Editing a helical minibinder against a T9SS sorting domain

This site posed a problem of mixed chemistry: hydrophobic side chains on the target's strands lay between charged lysines and a loop with exposed backbone. A binder had to cover the greasy patch while giving partners to the polar groups it hid from water. The target was a T9SS type A sorting domain-containing protein from Flavobacteriaceae. All structures and binding effects here, however plausible, were computed and not measured.

Target sequence: MMKKLLKNSIVALTFLAAFSGFSQTVSDITVTATGTMGTVVTPNVTAGQVIQIESGSSFDVEFTVSVSAFFIERSFSVVKVGDPKSGDNFFNAQNLREDNGTTTTKTTTRTINVPANGMNTATGETVNIGNKHTVVLNGKAYSAAPPSTDNDWGTSTDFVIEIVAPGTLSTNSVSKEKISLSVSNGSLNVSKPADYTIYSITGVQVLRGEAIKTIDISKLSNGIYIYKTQEGTAKFVK

Starting binder: DDDDEDFDEKIEDFLDDLFDNPRLAPYADLYFDQFLQWLKDNGVDDGSSEAERKRWQRKFLKKFKRRYLGQ

Predicted structure:
Amino acid sequence: MMKKLLKNSIVALTFLAAFSGFSQTVSDITVTATGTMGTVVTPNVTAGQVIQIESGSSFDVEFTVSVSAFFIERSFSVVKVGDPKSGDNFFNAQNLREDNGTTTTKTTTRTINVPANGMNTATGETVNIGNKHTVVLNGKAYSAAPPSTDNDWGTSTDFVIEIVAPGTLSTNSVSKEKISLSVSNGSLNVSKPADYTIYSITGVQVLRGEAIKTIDISKLSNGIYIYKTQEGTAKFVK
Amino acid sequence: DDDDEDFDEKIEDFLDDLFDNPRLAPYADLYFDQFLQWLKDNGVDDGSSEAERKRWQRKFLKKFKRRYLGQ
């Protein structure tokens, strides 16, 4: 299974006729992102759309290829934004191609595992939070079975993934709101009161209560503490 | 990693960076949620000593850094 393309003059002449015969479409793109806080499903993904994927997580891409000819090949590649969309990609070791016989429409699901922040892919690319990668989806039609060298790659359909911090994937509560805290005169002043628990840095619950703007912390020993609510988490020093 | 004395400073420095560094701050809630669950999963409760809590926290910190911070 060499990726040797029929790129000689004969193949080029065949595809000069592509304006007259072959079509290929990629449609029904659904991305399912599995994060630490849950699974986010994005249906009806369009070209150029940016979808957040947690560092160190996995995602599935489901897509449908339809061709006007007898055979379908499907291609899936992930490449760093700005790199050539040819050959290998950052998140898998090889192109993932399958010939489907005589089927003219095929839906495929591909799973990609994203390395942890700062770790390399199998191809040696470093993946960091904030990086963007293009997911390149394509299909190939073959005009006849067998044997046929008359085939055409369509125009790829591309969308973008952005690598984000773990815990980001709940898009309806993307990140917990930042809480502003101040400590003065044995009190913790809270910008956005909510029911809370205060922990030591070793995880001991030292206080809890219902929402209140000013919390008496006078009995806490000096040290670093964690103020935790359903709205978010913040650090303070006494 | 270093002895207990150095771990106290190391964990405090880590938490300062985690909560105050904009690149790391999105991990702050995740860190503490997972840390609390890690303690529970390993049988660490309100009766456990600070030394025991720190031993488990040291193990957790290594796993967290490797998993999410590339360390």

The starting binder had three helices. Helices 1 and 2 lay against target strands bearing Y199, I224, I226, K228 and T233 to K235, while helix 3 met the target loop from I201 to V204. Every edit was to the binder, and each round was compared with the running best, initially this design.

Round 1. L69G, at the end of helix 3, reduced predicted binding. The leucine had only grazed target N117, whereas glycine made no lasting contact and the pose shifted. So small a contact hardly explained the loss, though glycine may have loosened the helix end. The starting design remained the running best.

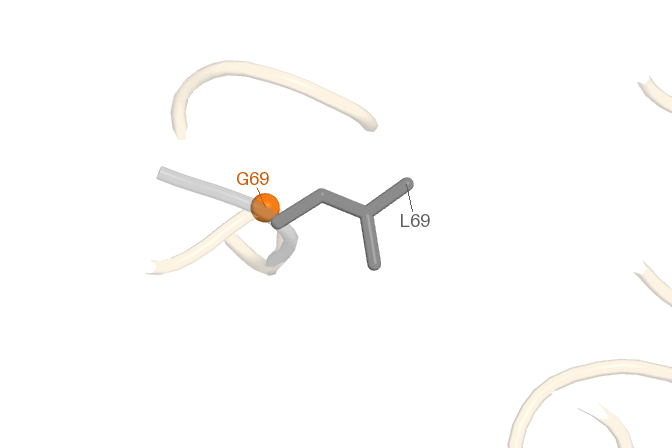
L69G, with the old binder laid onto the new pose and no target residue near enough to draw; close-ups show old side chains in gray, new ones in orange and target residues in blue. Here and below, any dashes link polar atoms that lie close in one sampled model; the text follows the consensus of the predictions, so the two can differ.

Round 2. With D16N in helix 1, predicted binding improved. The aspartate's salt bridge to target K235 became a hydrogen bond from a neutral amide. Binder D20 also paired with that lysine, so a further negative charge may have added little while costing more to strip of water. N16 was carried forward.

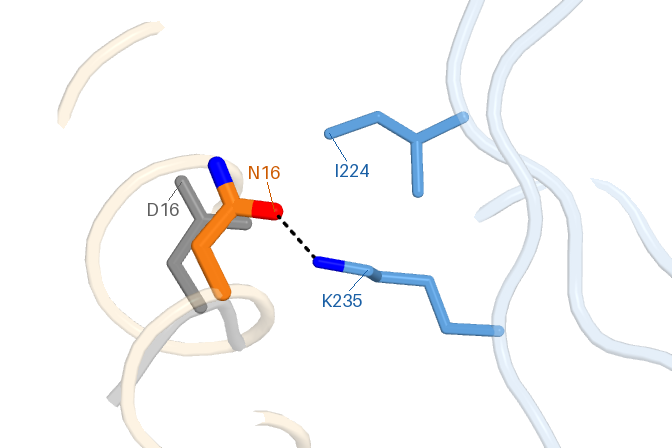
D16N beside target I224 and K235.

Round 3. N16D + A25N + E50D + W56Q greatly reduced predicted binding. D16 restored the salt bridge that had fared worse than the amide. In helix 3, the shorter D50 lost the glutamate's hydrogen bond and packing with target T202, and binder R53 stopped packing there too. Positions 25 and 56 had no steady target contact before or after, although removing tryptophan could have disturbed the fold. The loss could not be assigned to one edit, and none was kept.

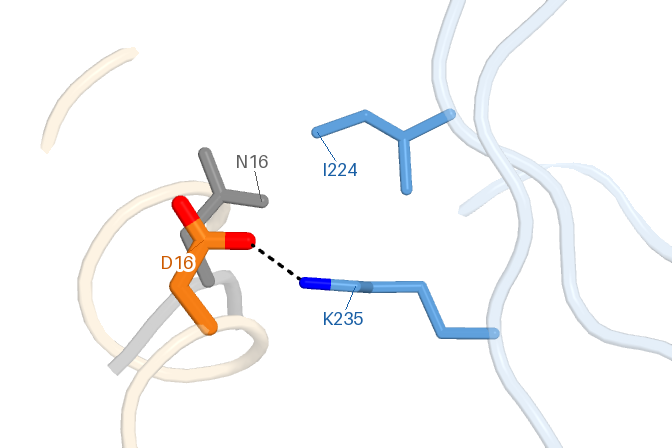
N16D beside target I224 and K235.

Round 4. R53D, in helix 3, cut predicted binding sharply. The arginine had hydrogen-bonded to the backbone of target T202 and G203 and lain against T202 and V204. With aspartate, the binder could not be placed reliably. A short acid cannot donate hydrogen bonds to backbone carbonyls, which probably left this loop without its partner. R53 stayed.

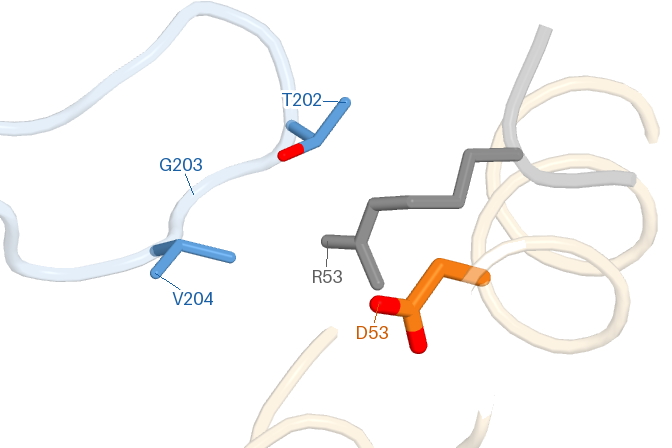
R53D at the target loop of T202, G203 and V204.

Round 5. F19Y, in helix 1, improved predicted binding. The ring still rested on target I226, T233, A234 and K235, and its new hydroxyl hydrogen-bonded to T233. Binder F32 also gained contact with T233, while binder Y68 left target T36. Tyrosine seemed to suit this partly polar surface by adding a bond without sacrificing ring packing. Y19 joined N16 in the running best.

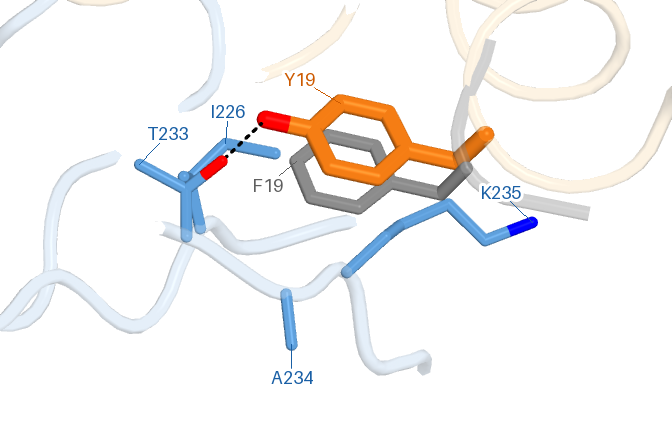
F19Y against target I226, T233, A234 and K235.

Round 6. For E12Q + Y27L + F32H + E50R, predicted binding was much reduced. Q12 in helix 1 still touched target I224. In helix 2, L27 kept target P166 but exchanged N117 and I129 for A165, and H32 retained the phenylalanine's contacts with target Y199, I226 and T233. R50 lost the hold on target T202. That loss and a more polar ring in a hydrophobic spot were both plausible causes. The set was dropped.

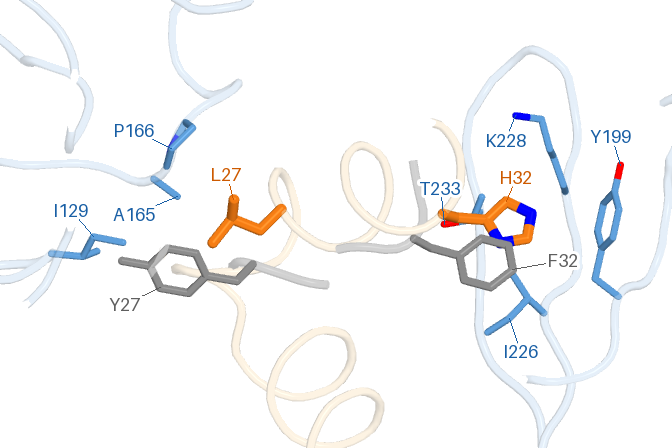
F32H and Y27L with target I129, A165, P166, Y199, I226, K228 and T233.

Round 7. L15I + D46N + A51K + R67E improved predicted binding. In helix 1, I15 kept target I201 and also reached K235. N46, in the loop before helix 3, packed against target Q205 and hydrogen-bonded to its backbone, where aspartate had made no lasting contact. Position 51 stayed clear of the target, and E67 gave up the arginine's bond to the backbone of target G56. The pose shifted, bringing binder I11 onto target I201 and taking binder Y27 and L30 off target P166. Closer engagement around the target loop may have outweighed those losses, but no edit could be credited alone. All four were carried forward.

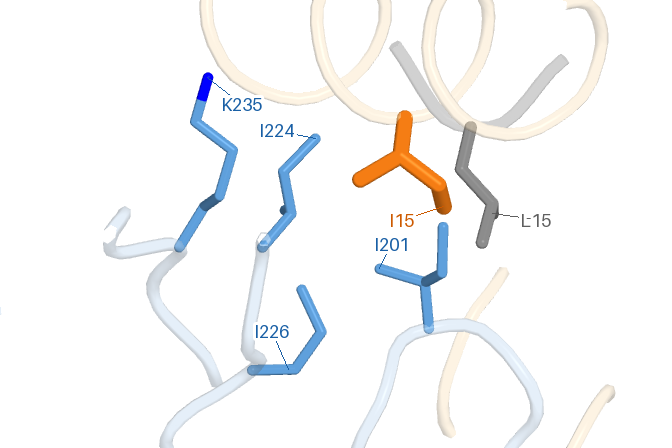
L15I among target I201, I224, I226 and K235.

Round 8. Predicted binding for Y19H + F35I + N46M + E67G was heavily reduced. No dependable pose emerged, so only the old contacts offered clues. Y19 had covered the target strands, F35 in helix 2 had leaned on target T202, and N46 had bonded to target Q205, while E67 had no steady partner. Disturbing several attachment points together probably overwhelmed the interface, and the edits were discarded.

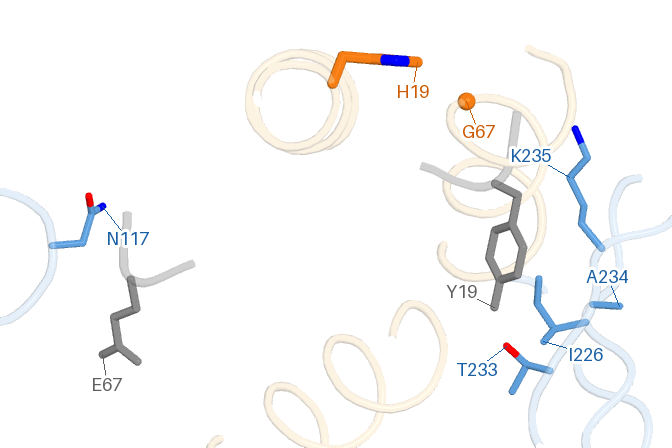
Y19H and E67G, with the variant laid onto the earlier pose, near target N117, I226, T233, A234 and K235.

Round 9. Y19F + R53K + E67R + G70R also reduced predicted binding by a wide margin. F19 preserved the ring packing but lacked the hydrogen bond to target T233. K53 merely brushed target V204 and made none of the arginine's backbone bonds, and neither new arginine engaged the target. In the shifted pose, binder K54 left target T202. Positive charge alone apparently did not reproduce the contacts of arginine's broad guanidinium group, though its share of the loss was uncertain. The running best stood.

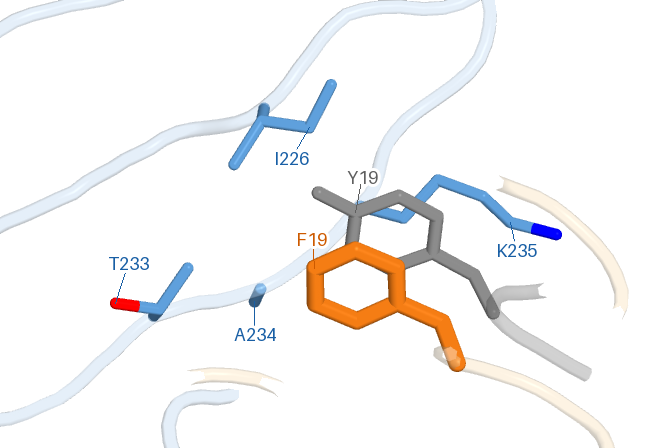
Y19F against target I226, T233, A234 and K235.

Round 10. E50K alone produced a large reduction in predicted binding. The glutamate's hydrogen bond to target T202 disappeared, and lysine found no replacement. As the pose moved, binder R53 and K54 lost their packing on T202 and R53 lost its bond to target G203, despite new contacts from binder D29, L36 and Q57. E50 may both accept a bond from the threonine and steady its own basic neighbors on the helix. It was retained.

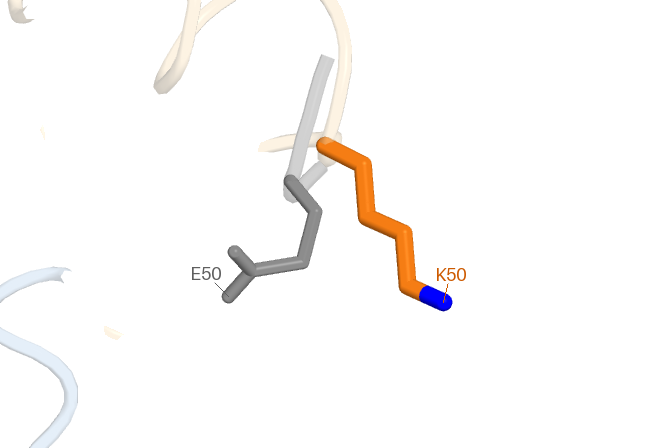
E50K, with the old binder laid onto the new pose and no target residue within drawing range.

Round 11. E12K + Y19F + E50Y + G70S left predicted binding far weaker. K12 kept target I224 but lost I201, F19 again lacked the bond to target T233, and Y50 touched target T202 without hydrogen-bonding to it. Position 70 remained out of contact. The pose shifted, separating binder I11, F32 and K54 from target I201, Y199 and T202, respectively. Ring contact seemed a poor substitute for the polar bonds, although the edits' effects could not be separated. None was kept.

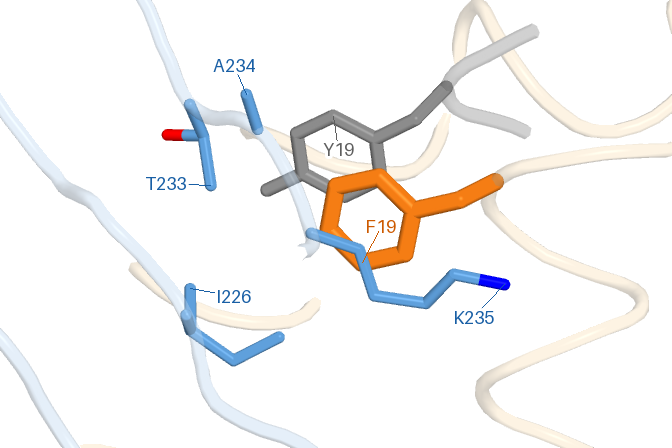
Y19F with target I226, T233, A234 and K235.

Round 12. Under Y19D, predicted binding fell steeply. Aspartate formed a salt bridge with target K235 but surrendered the tyrosine's packing and its bond to target T233. The binder resettled, with its I15 and F32 finding new contacts while its N16 lost the bond to K235. An ion pair apparently could not replace a ring spread across the strands, so Y19 remained.

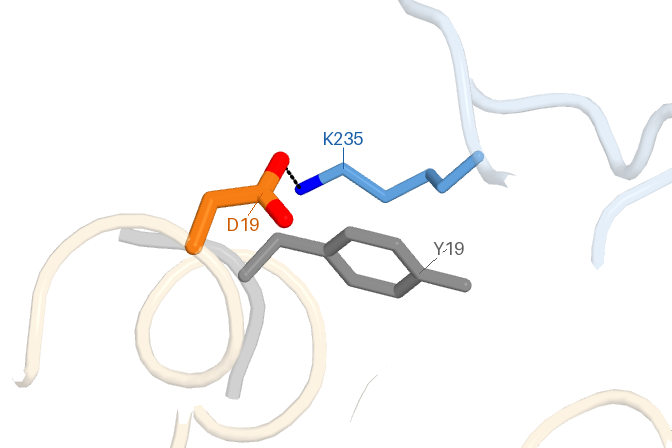
Y19D beside target K235, with the old binder laid onto the new pose.

Round 13. Y19R + A28E + F32W + E67K strongly reduced predicted binding. R19 only skimmed target K178, I179 and T233 to K235. E28 in helix 2 made similarly faint contacts, and position 67 made none. The larger W32 kept target I226 but traded Y199 for I201 and T233. The pose changed, breaking binder D20's salt bridge to target K235. Losing the tyrosine ring was a likely contributor, perhaps alongside crowding by tryptophan. These edits were set aside.

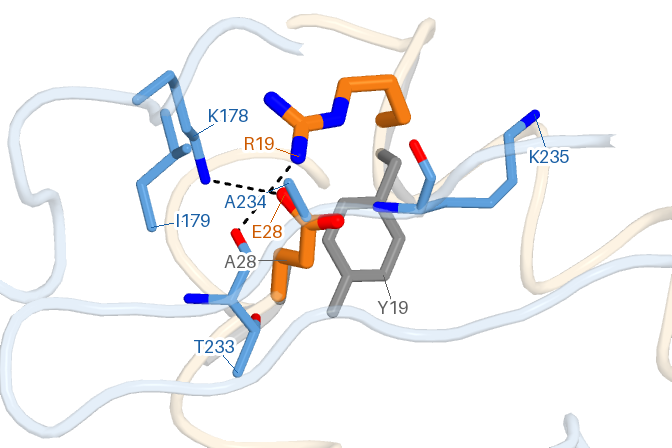
Y19R and A28E near target K178, I179, T233, A234 and K235, with the old binder laid onto the new pose.

Round 14. E50D + R53K + Q57F + E67R, all in helix 3, reduced predicted binding severely. D50, K53 and F57 made no steady contact, erasing their predecessors' hydrogen bonds to target I201, T202 and G203, while R67 just grazed target P166. The binder shifted, and its N46 let go of target Q205. Even charge-preserving swaps failed to keep the loop contacts, suggesting that reach and geometry mattered. The running best was unchanged.

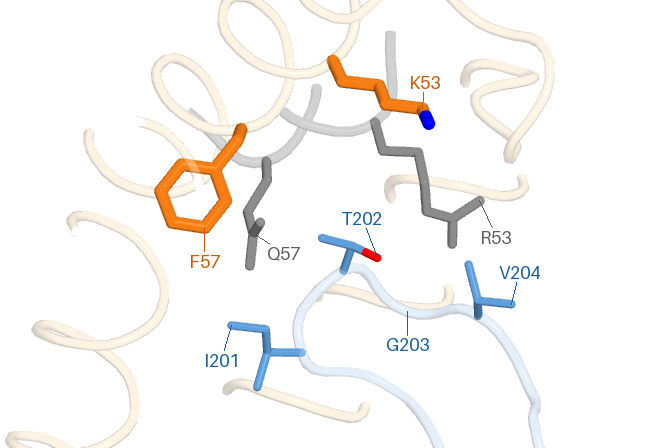
R53K and Q57F facing target I201, T202, G203 and V204.

Round 15. With Q57R in helix 3, predicted binding was greatly reduced. The glutamine had hydrogen-bonded to the backbone of target I201, whereas arginine only packed against T202. The pose moved, and binder N46 stopped packing on target Q205. Since phenylalanine had also lost the backbone bond, the amide's length and shape probably suited this spot. Q57 was kept.

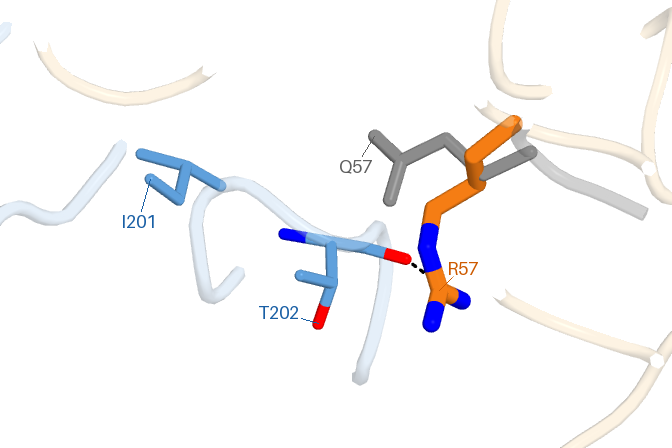
Q57R beside target I201 and T202.

The best design overall came from round 7 and carried L15I + D16N + F19Y + D46N + A51K + R67E. Its predicted binding was greatly improved over the start, and its interface was modelled with confidence.

Final binder: DDDDEDFDEKIEDFINDLYDNPRLAPYADLYFDQFLQWLKDNGVDNGSSEKERKRWQRKFLKKFKREYLGQ

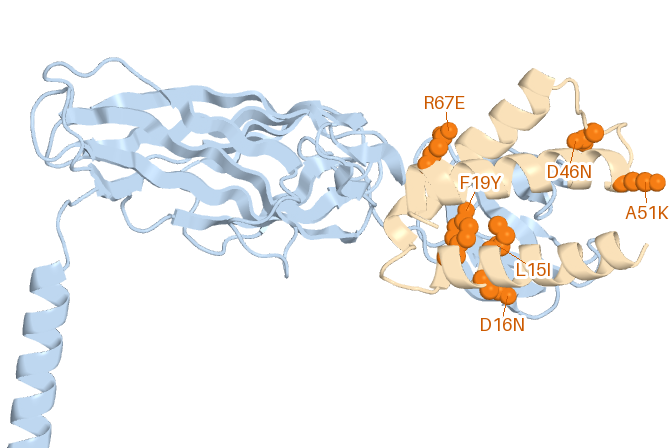
The whole final complex, with the target in pale blue, the binder in pale orange and side chains that differ from the start as orange spheres.

On the target's strands, the predictions favored tyrosine at binder position 19, covering I226 and T233 to K235 and bonding to T233. Around it, binder I11, I15, F32 and L36 supplied hydrophobic packing on target I201, Y199 and I226. Binder D20 and D33 paired with target K235 and K228, and binder D29 bonded to target T233, though none of these supporting residues was tested alone. At position 16, a neutral amide was preferred to an acid.

At the target's loop, the predictions favored precisely placed hydrogen bonds: binder glutamate 50 to T202, arginine 53 to the backbone of T202 and G203, and glutamine 57 to the backbone of I201, with asparagine 46 reaching Q205 as a less certain contributor. They argued against putting a charge in place of the ring at 19, reversing the charge at 50 or 53, or replacing the amide at 57, and gave no support to shortening 50 or using lysine at 53.